The surface covered by the binder ran across strands and a neighbouring helix of a small ubiquitin-related modifier from the aphid Aphis gossypii (the 2-like isoform X1). It mixed lysines and arginines with hydrophobic side chains. The binder was a nanobody, numbered sequentially along its chain, as was the target. All structures and outcomes here were computed, and none was tested by experiment.

Target sequence: MVENRGDAYERIKLLVRDREHTSIKFKIRKNTLLKKLMNAYCVRTGMDMATTRFRYDGNMLNENDTPYTTNMGEGDVIEVFQAQIGG

Starting nanobody: QVQLQESGGGLVQAGGSLRVSCAASGRTSSIAAMAWFRQAPGKEREFLAAMDWDGDTEYGDSVRGRFTISRDYAKNSVDLQLDGLRPEDTAVYYCAALTFTIDGYSAKFVDYWGQGTQVTVSS

Predicted starting complex, target first:
């Protein structure tokens, strides 16, 4: 385990984009809960947090994930999707 | 867990200058950016300027070219130099701290607010 708190506190820039919305750039610490990023994106774009999903490197993101636990790096892209309604 | 204290407000004549400062204390390692907003009576809080810990700055449209944000490392503070002041700049000026940054700073994303300092510009 790396005990250097600098890695978890490192700030990185992430690009959050939906194919139909303007991309939004975030700069956050690697130990920041991604819930904060998700909420901010939804507030800025008007999207509904309950129906919006976020994906990184092919995997769906959870609210309690952080850039550190998901191994995100500088300039990485988070993809945004609307959840399917019904069957 | 972060406390913000503004100072430097006051009364100034139109065309004058003023410097407001914001000192942060507490768990300041969580802060990704500090910003200044203002609120005139009957209006919503307006973004003025921000600086992140990498030194990147952003300014609101209404203040471009007149206000300058800077960091005072000796005081662990973020200052806003207010030049070319006009009566319409009269407002309470608020320091803000954010634990993340996003393009186009919004008051809704502020994690910690200061109590504000009054700036009054007379004609």
């Amino acid at each position: 385990m790396v005990e250097n708190r600098g890695d978890a506190y490192e700030r990185i820039k992430l690009l959050v984009r939906d194919r139909e919305h303007t991309s939004i750039k975030f700069k956050i610490r690697k130990n920041t809960l991604l819930k904060k990023l998700m909420n901010a994106y939804c507030v800025r774009t008007g999207m509904d947090m309950a129906t919006t999903r976020f994906r990184y490197d092919g995997n769906m993101l959870n609210e309690n994930d952080t850039p550190y636990t998901t191994n995100m790096g500088e300039g990485d892209v988070i993809e945004v999707f609307q959840a399917q309604i019904g069957g | 867990q972060v406390q913000l204290q503004e100072s430097g407000g006051g009364l100034v004549q139109a065309g004058g200058s003023l410097r407001v400062s914001c000192a942060a204390s507490g768990r300041t390692s969580s802060i990704a950016a500090m910003a200044w907003f203002r609120q005139a009576p009957g209006k919503e809080r307006e973004f003025l300027a921000a600086m992140d810990w990498d030194g990147d700055t952003e300014y609101g449209d209404s203040v471009r070219g007149r206000f300058t944000i800077s960091r005072d490392y000796a005081k662990n503070s973020v200052d806003l130099q207010l030049d070319g002041l006009r009566p319409e700049d009269t407002a309470v000026y608020y320091c803000a701290a954010l634990t993340f940054t996003i393009d186009g700073y919004s008051a809704k994303f502020v994690d910690y607010w200061g109590q504000g300092t009054q700036v009054t510009v007379s004609s």

Each trial was made on the best design so far, called the parent. The starting nanobody had no reliably modelled position on the target.

Trial 1 made Ser29→Phe in the binder's CDR1, which was predicted to leave a poorer binder than the parent. Neither the small polar serine nor the aromatic ring gave a dependable complex, so no contacts could explain the difference. Ser29 stayed.

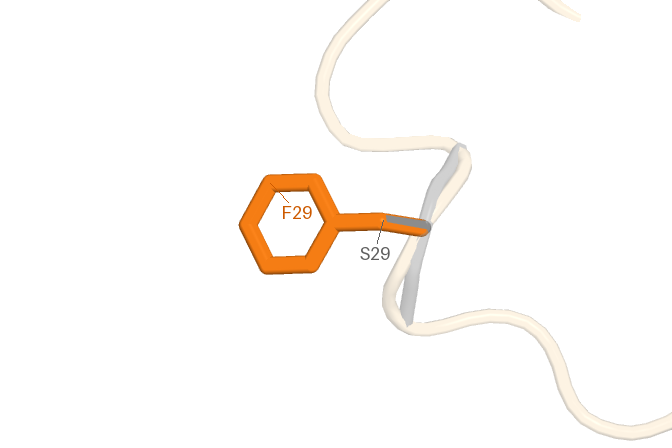
Ser29→Phe, with the old binder laid onto the new pose and no target residue near enough to draw; close-ups show the old side chain in gray, the new in orange and target residues in blue. Throughout, dashed lines are the polar contacts of just the one model drawn; only those that persist from model to model count as bonds in the text.

With Ile31→Gln in trial 2, also in CDR1, the binder was predicted to grip the target worse. The placement remained uncertain with the polar amide, leaving the cause unknown. The edit was dropped.

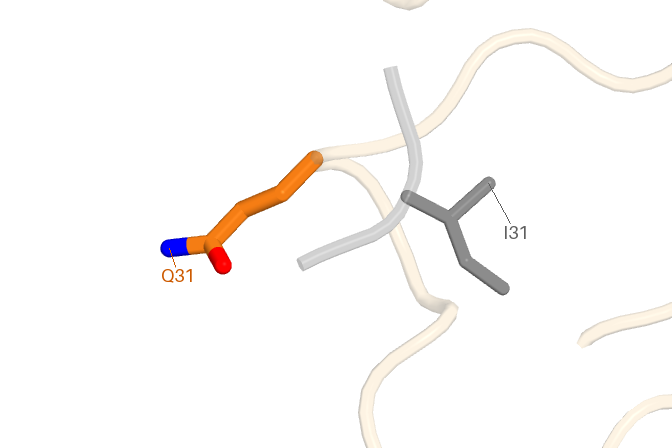
Ile31→Gln, with the old binder laid onto the new pose and no target residue within drawing range.

The Ala32→Asp variant of trial 3 was a keeper, predicted to bind better. A well-defined complex appeared, in which this CDR1 aspartate lay against the target's Arg11 and Arg29 and formed salt bridges with both. A carboxylate suits such a pair of positive side chains and plausibly helped fix the binder's orientation. This became the parent.

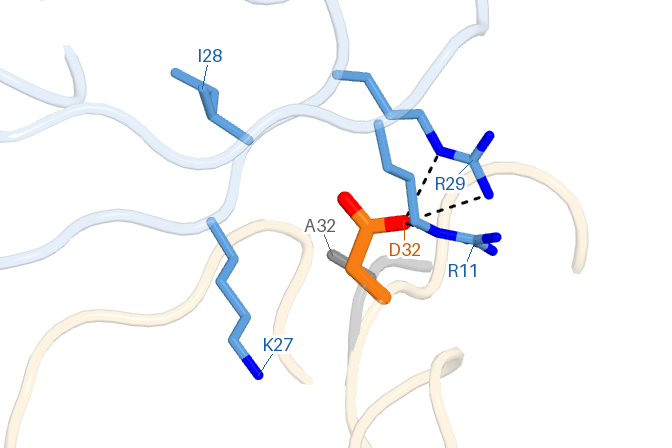
Ala32→Asp beside target Arg11, Lys27, Ile28 and Arg29.

Trial 4 combined Phe100→Leu and Asp111→Ala in CDR3, and the prediction placed it below the parent. Phe100 had rested against the target's Phe26, Ile28, Lys36 and Ala40, while Asp111 had formed a salt bridge with Lys36. With the ring and the charge both gone, the complex became uncertain. The loss could not be assigned to either edit, and neither was kept.

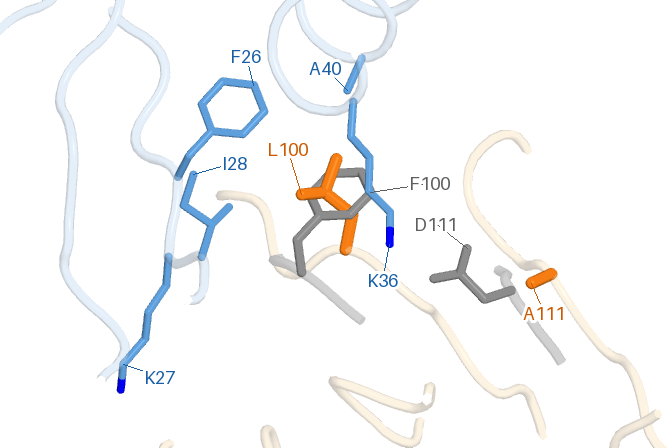
Phe100→Leu and Asp111→Ala near target Phe26, Ile28, Lys36 and Ala40.

Against the parent, Ile102→Leu in trial 5 was predicted to leave a much poorer binder. This CDR3 isoleucine had bridged the target's strand and helix, touching Ile24, Phe26, Ala40 and Arg44. With leucine, no reliable placement remained. The two side chains are the same size but branch at different carbons, so shape probably mattered here. Ile102 stayed.

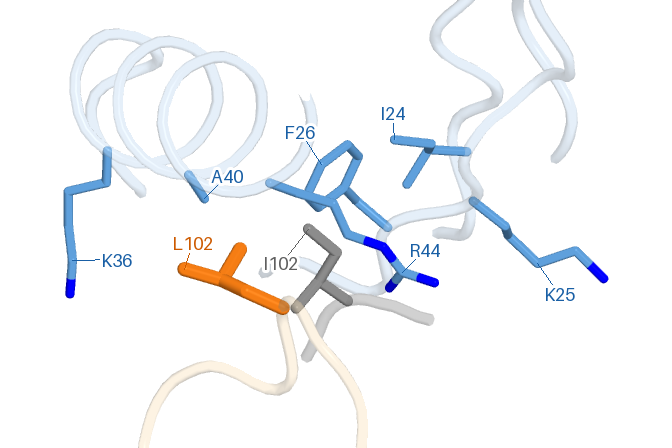
Ile102→Leu among target Ile24, Phe26, Ala40 and Arg44.

With Phe109→Tyr in trial 6, the predicted grip was about the same. Either ring at this CDR3 position lay against Ala40 and Val43 on the target's helix, and the added hydroxyl found no new partner. The parent was retained.

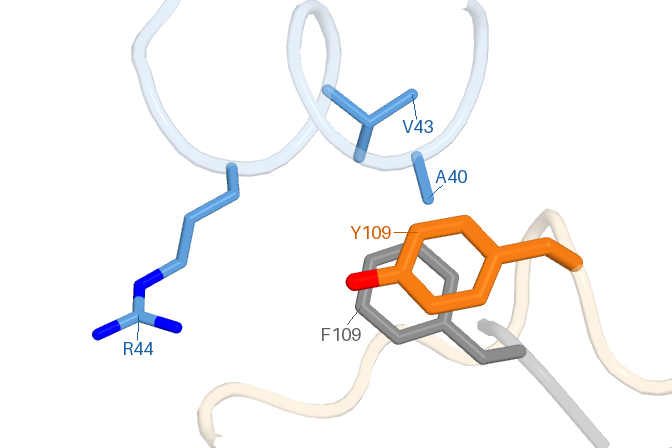
Phe109→Tyr against target Ala40, Val43 and Arg44.

The Ser30→Leu and Asp103→Leu variant of trial 7 was dropped, with weaker predicted binding. Ser30 in CDR1 had only grazed the target's Arg29. Asp103 in CDR3 had lain against Lys25 and hydrogen-bonded to its backbone, while its own backbone bonded to Arg44. The variant had no dependable pose. Losing the well-connected aspartate seemed the likelier cause, though the edits were not separated.

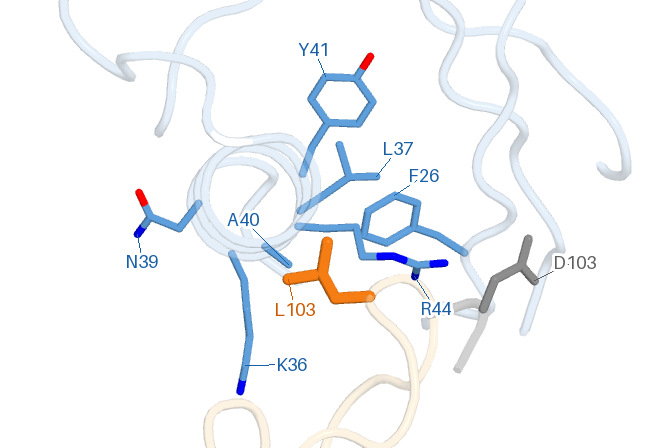
Asp103→Leu, with the variant laid onto the earlier design's pose, near target Phe26, Lys36, Ala40 and Arg44.

Trial 8 paired Trp53→Gln in CDR2 with Gly104→Arg in CDR3, and came out level with the parent in the prediction. Gln53 kept the tryptophan's contact with the target's Arg11 and added a hydrogen bond to Arg29. Arg104 lay against Arg44, which glycine had only brushed, and bonded to it through the binder's backbone. The binder's Thr101 gained contact with Lys27, but Asp32 lost its salt bridge to Arg29 and Asp103 its backbone bond to Arg44. Gains and losses may have cancelled, and neither edit was kept.

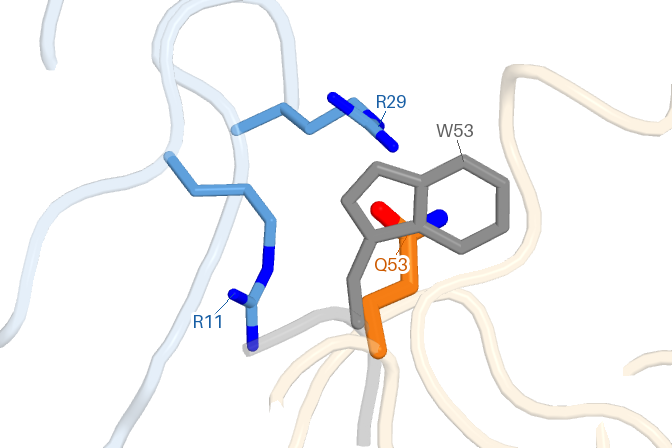
Trp53→Gln beside target Arg11 and Arg29.

Lys108→Tyr in trial 9 was predicted to leave an essentially unchanged binder. The CDR3 tyrosine made fuller contact with the target's Val43 than the lysine had, but extra coverage there apparently added little. Lys108 stayed.

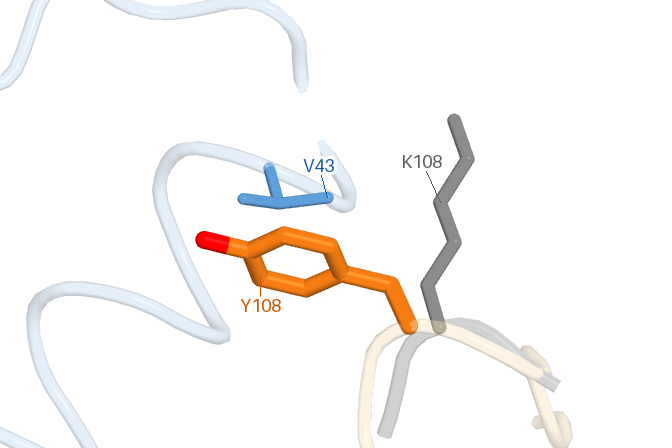
Lys108→Tyr next to target Val43.

With Phe100→Met in trial 10, the binder was predicted to grip better. Methionine kept the contacts with the target's Phe26, Ile28 and Lys36, gave up Ala40 and reached Leu37. Its flexible, unbranched chain may have fitted between strand and helix more easily than a rigid ring. This became the parent, carrying Asp32 and Met100.

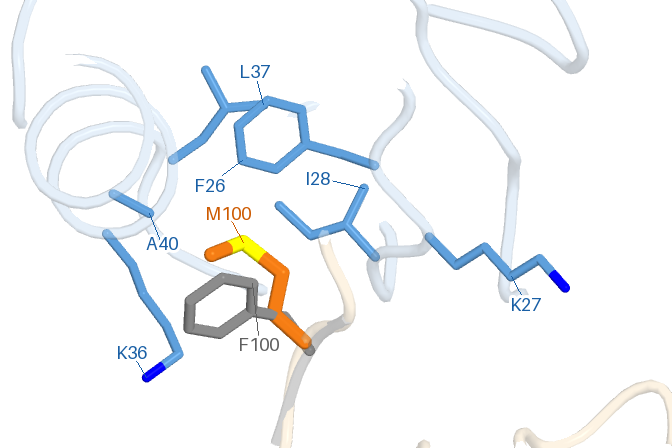
Phe100→Met among target Phe26, Ile28, Lys36, Leu37 and Ala40.

The Ile31→His and Asp52→Tyr variant of trial 11 was discarded, being predicted to bind far worse. The backbone of Ile31 had hydrogen-bonded to the target's Arg11, and Asp52 in CDR2 had lain against Lys27 in a salt bridge. The variant could no longer be placed reliably. Exchanging that carboxylate for a bulky neutral ring was a plausible cause, but the histidine may have contributed.

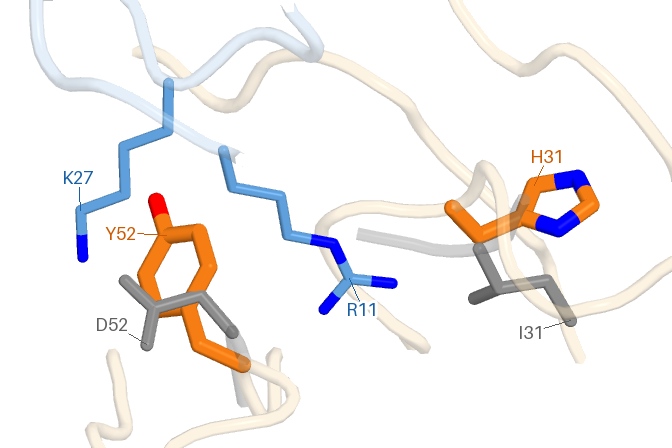
Asp52→Tyr and Ile31→His, with the variant laid onto the earlier design's pose, near target Arg11 and Lys27.

The prediction for Trp53→Asp in trial 12 placed it below the parent. Asp53 kept contact with the target's Arg11 and added a salt bridge to it. However, the binder's Asp52 no longer nestled against Lys27, Asp56 lost its salt bridge to that lysine, and Asp103 lost a hydrogen bond to the Lys25 backbone. Another acid in an already acidic CDR2 may have unsettled the loop, costing more than the new ion pair gave. Trp53 stayed.

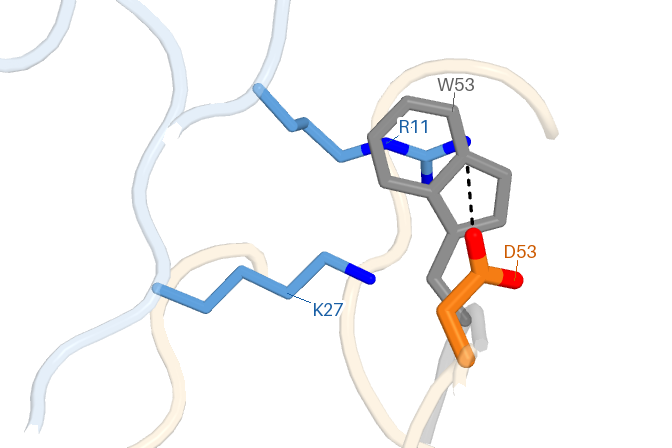
Trp53→Asp near target Arg11 and Lys27.

Against the parent, Asp111→Gln in trial 13 was predicted to leave a far poorer binder. The salt bridge to the target's Lys36 vanished, and the neutral amide found no lasting partner. The binder's Ile102 also lost Ile24 and Ala40, and Asp52 lost its close fit against Lys27. The ion pair therefore seemed to help seat the wider interface. The edit was dropped.

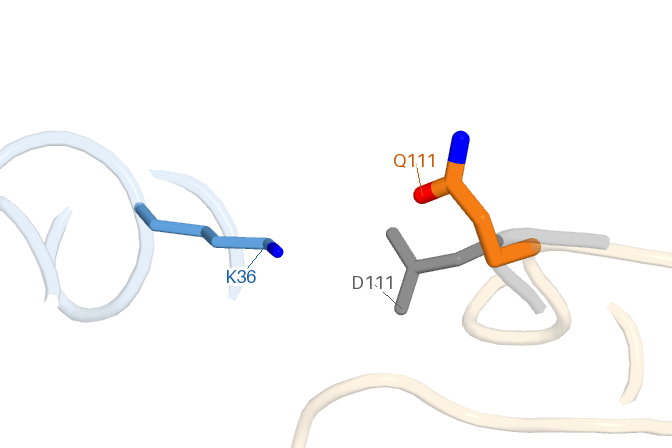
Asp111→Gln beside target Lys36.

With Gly104→Val in trial 14, the predicted grip improved. Valine rested against the target's Arg44, which glycine had hardly reached, and the neighbouring Asp103 gained a salt bridge to Arg44 and contact with Ile24. In exchange, Asp32 lost its bridge to Arg29, Asp52 its close fit against Lys27, and Asp103 a bond to the Lys25 backbone. Valine may have stiffened the loop while covering the arginine's aliphatic stem. The new parent carried Asp32, Met100 and Val104.

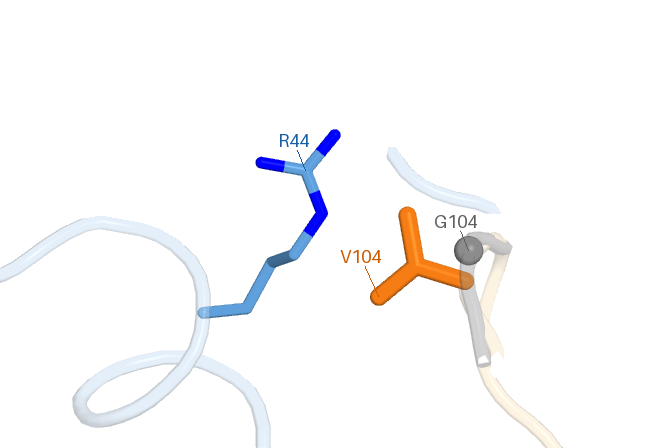
Gly104→Val against target Arg44.

Trial 15 applied Ile102→Leu to this parent, and the variant was dropped, with far weaker predicted binding. The complex held this time, and leucine touched the target's Ile24, Phe26 and Arg44 but missed Ala40. The binder's Asp32 regained its bridge to Arg29 and Thr99 hydrogen-bonded to Lys36, while the Ser29 backbone lost its bond to Arg11. Changes so far from the edit suggested that the binder had shifted to accommodate leucine.

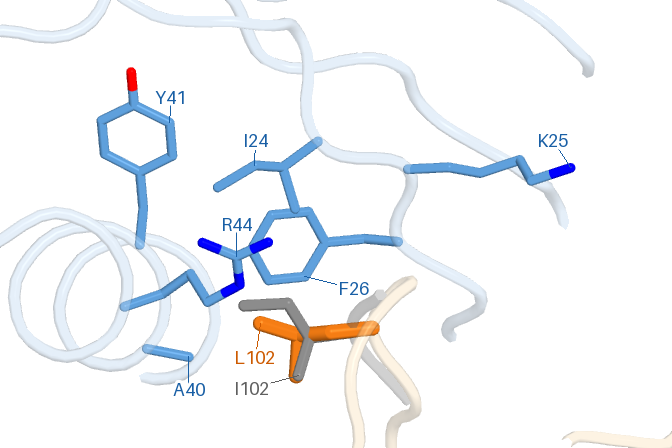
Ile102→Leu near target Ile24, Phe26, Ala40 and Arg44.

The prediction for Thr101→Asp in trial 16 placed it far below the parent. Both residues at this CDR3 position formed a backbone-to-backbone hydrogen bond with the target's Lys27, but the aspartate made no salt bridge to it. Asp32 regained Arg29, whereas Ser29 lost its backbone bond to Arg11 and Ile102 lost Ile24 and Ala40. Threonine favors an extended backbone and may have supported the adjacent hydrophobic contacts better. It stayed.

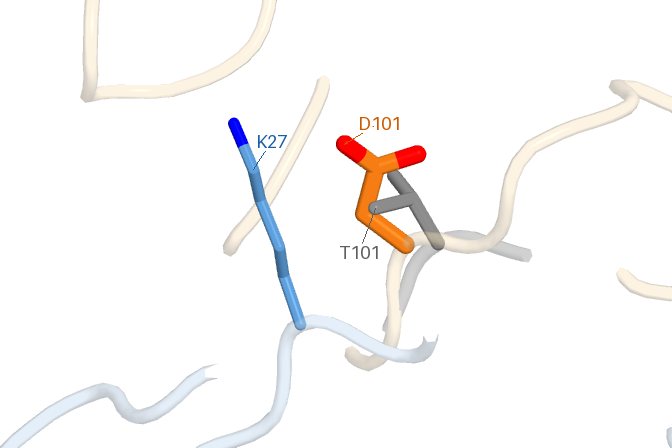
Thr101→Asp beside target Lys27.

Against the parent, Asp32→Ala with Ile102→Leu in trial 17 was predicted to leave a better binder. Ala32 gave up the salt bridge to the target's Arg11 and only skimmed Lys27, while Leu102 kept just Phe26 and Arg44. The backbones of the binder's Ser29 and Ile31 let go of Arg11, but Trp53 spread onto Lys27, Ile28 and Arg29. Leucine alone had fared far worse on this same parent, so the return to alanine made the difference between those two variants, perhaps by letting the tryptophan settle onto the strand. Alanine was not tried on this parent without leucine. Both edits were carried forward.

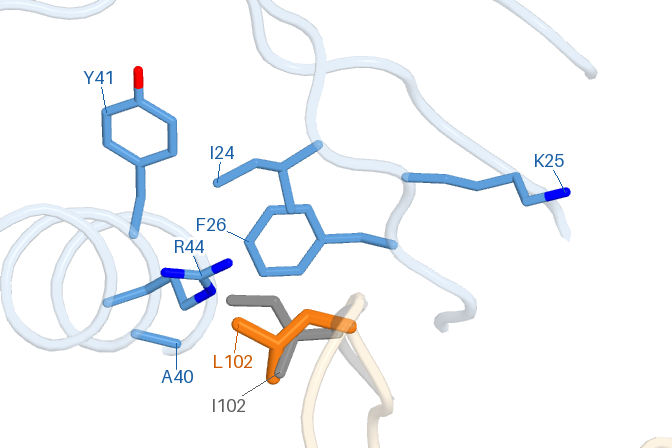
Ile102→Leu beside target Ile24, Phe26, Ala40 and Arg44.

With Met100→Leu in trial 18, the binder was predicted to grip worse. Leucine still touched the target's Phe26, Ile28 and Lys36 but, like phenylalanine earlier, missed Leu37. This supported the idea that methionine's slender reach suited the site. Met100 stayed.

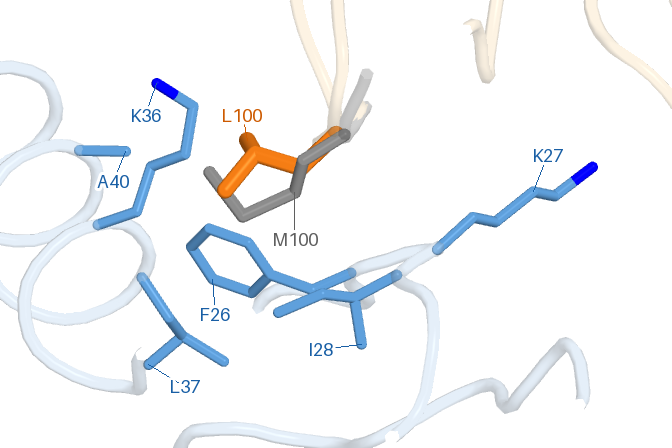
Met100→Leu among target Phe26, Ile28, Lys36 and Leu37.

The best design overall came from trial 17. It differed from the start by Phe100→Met, Ile102→Leu and Gly104→Val, had a confidently modelled interface, and was predicted to bind far better.

Final nanobody: QVQLQESGGGLVQAGGSLRVSCAASGRTSSIAAMAWFRQAPGKEREFLAAMDWDGDTEYGDSVRGRFTISRDYAKNSVDLQLDGLRPEDTAVYYCAALTMTLDVYSAKFVDYWGQGTQVTVSS

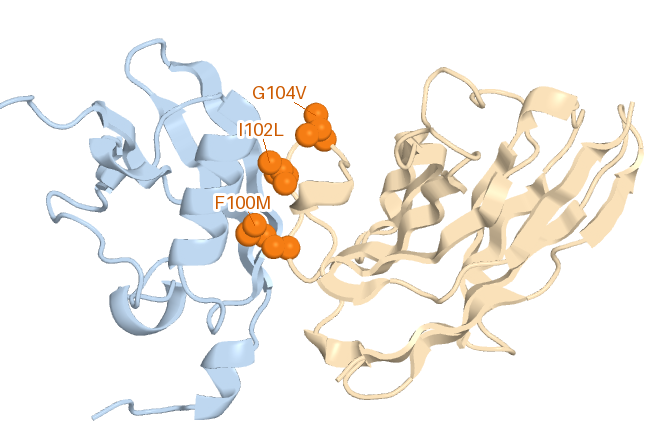
The whole final complex, with the target pale blue, the binder pale orange and side chains that differ from the start as orange spheres.

For this target, the predictions favored a hydrophobic CDR3 lying between strand and helix. Binder position 100 did best with a flexible methionine reaching the target's Phe26, Ile28, Lys36 and Leu37. Threonine suited position 101, where the backbone paired with Lys27. Position 102 held a branched hydrophobic residue against Phe26 and Arg44, and valine at 104 covered Arg44 further. Either ring tried at 109 served against Ala40 and Val43.

Around that core, the predictions favored well-placed acids. The binder's Asp111 paired with Lys36 and Asp103 with Arg44, while Asp52, Asp54 and Asp56 gathered around Lys27, with Asp54 also reaching Lys13. Between these CDR2 acids, Trp53 covered Arg11, Lys27, Ile28 and Arg29.

The predictions argued against neutralizing Asp111, and less directly against replacing Asp52 or Asp103, which were changed only alongside other edits. They also argued against adding acids at 53 or 101 simply because the target was basic. Positions 32 and 102 were best chosen together: aspartate at 32 first gave a defined complex, but leucine at 102 was disfavored beside it and paid off only with alanine there.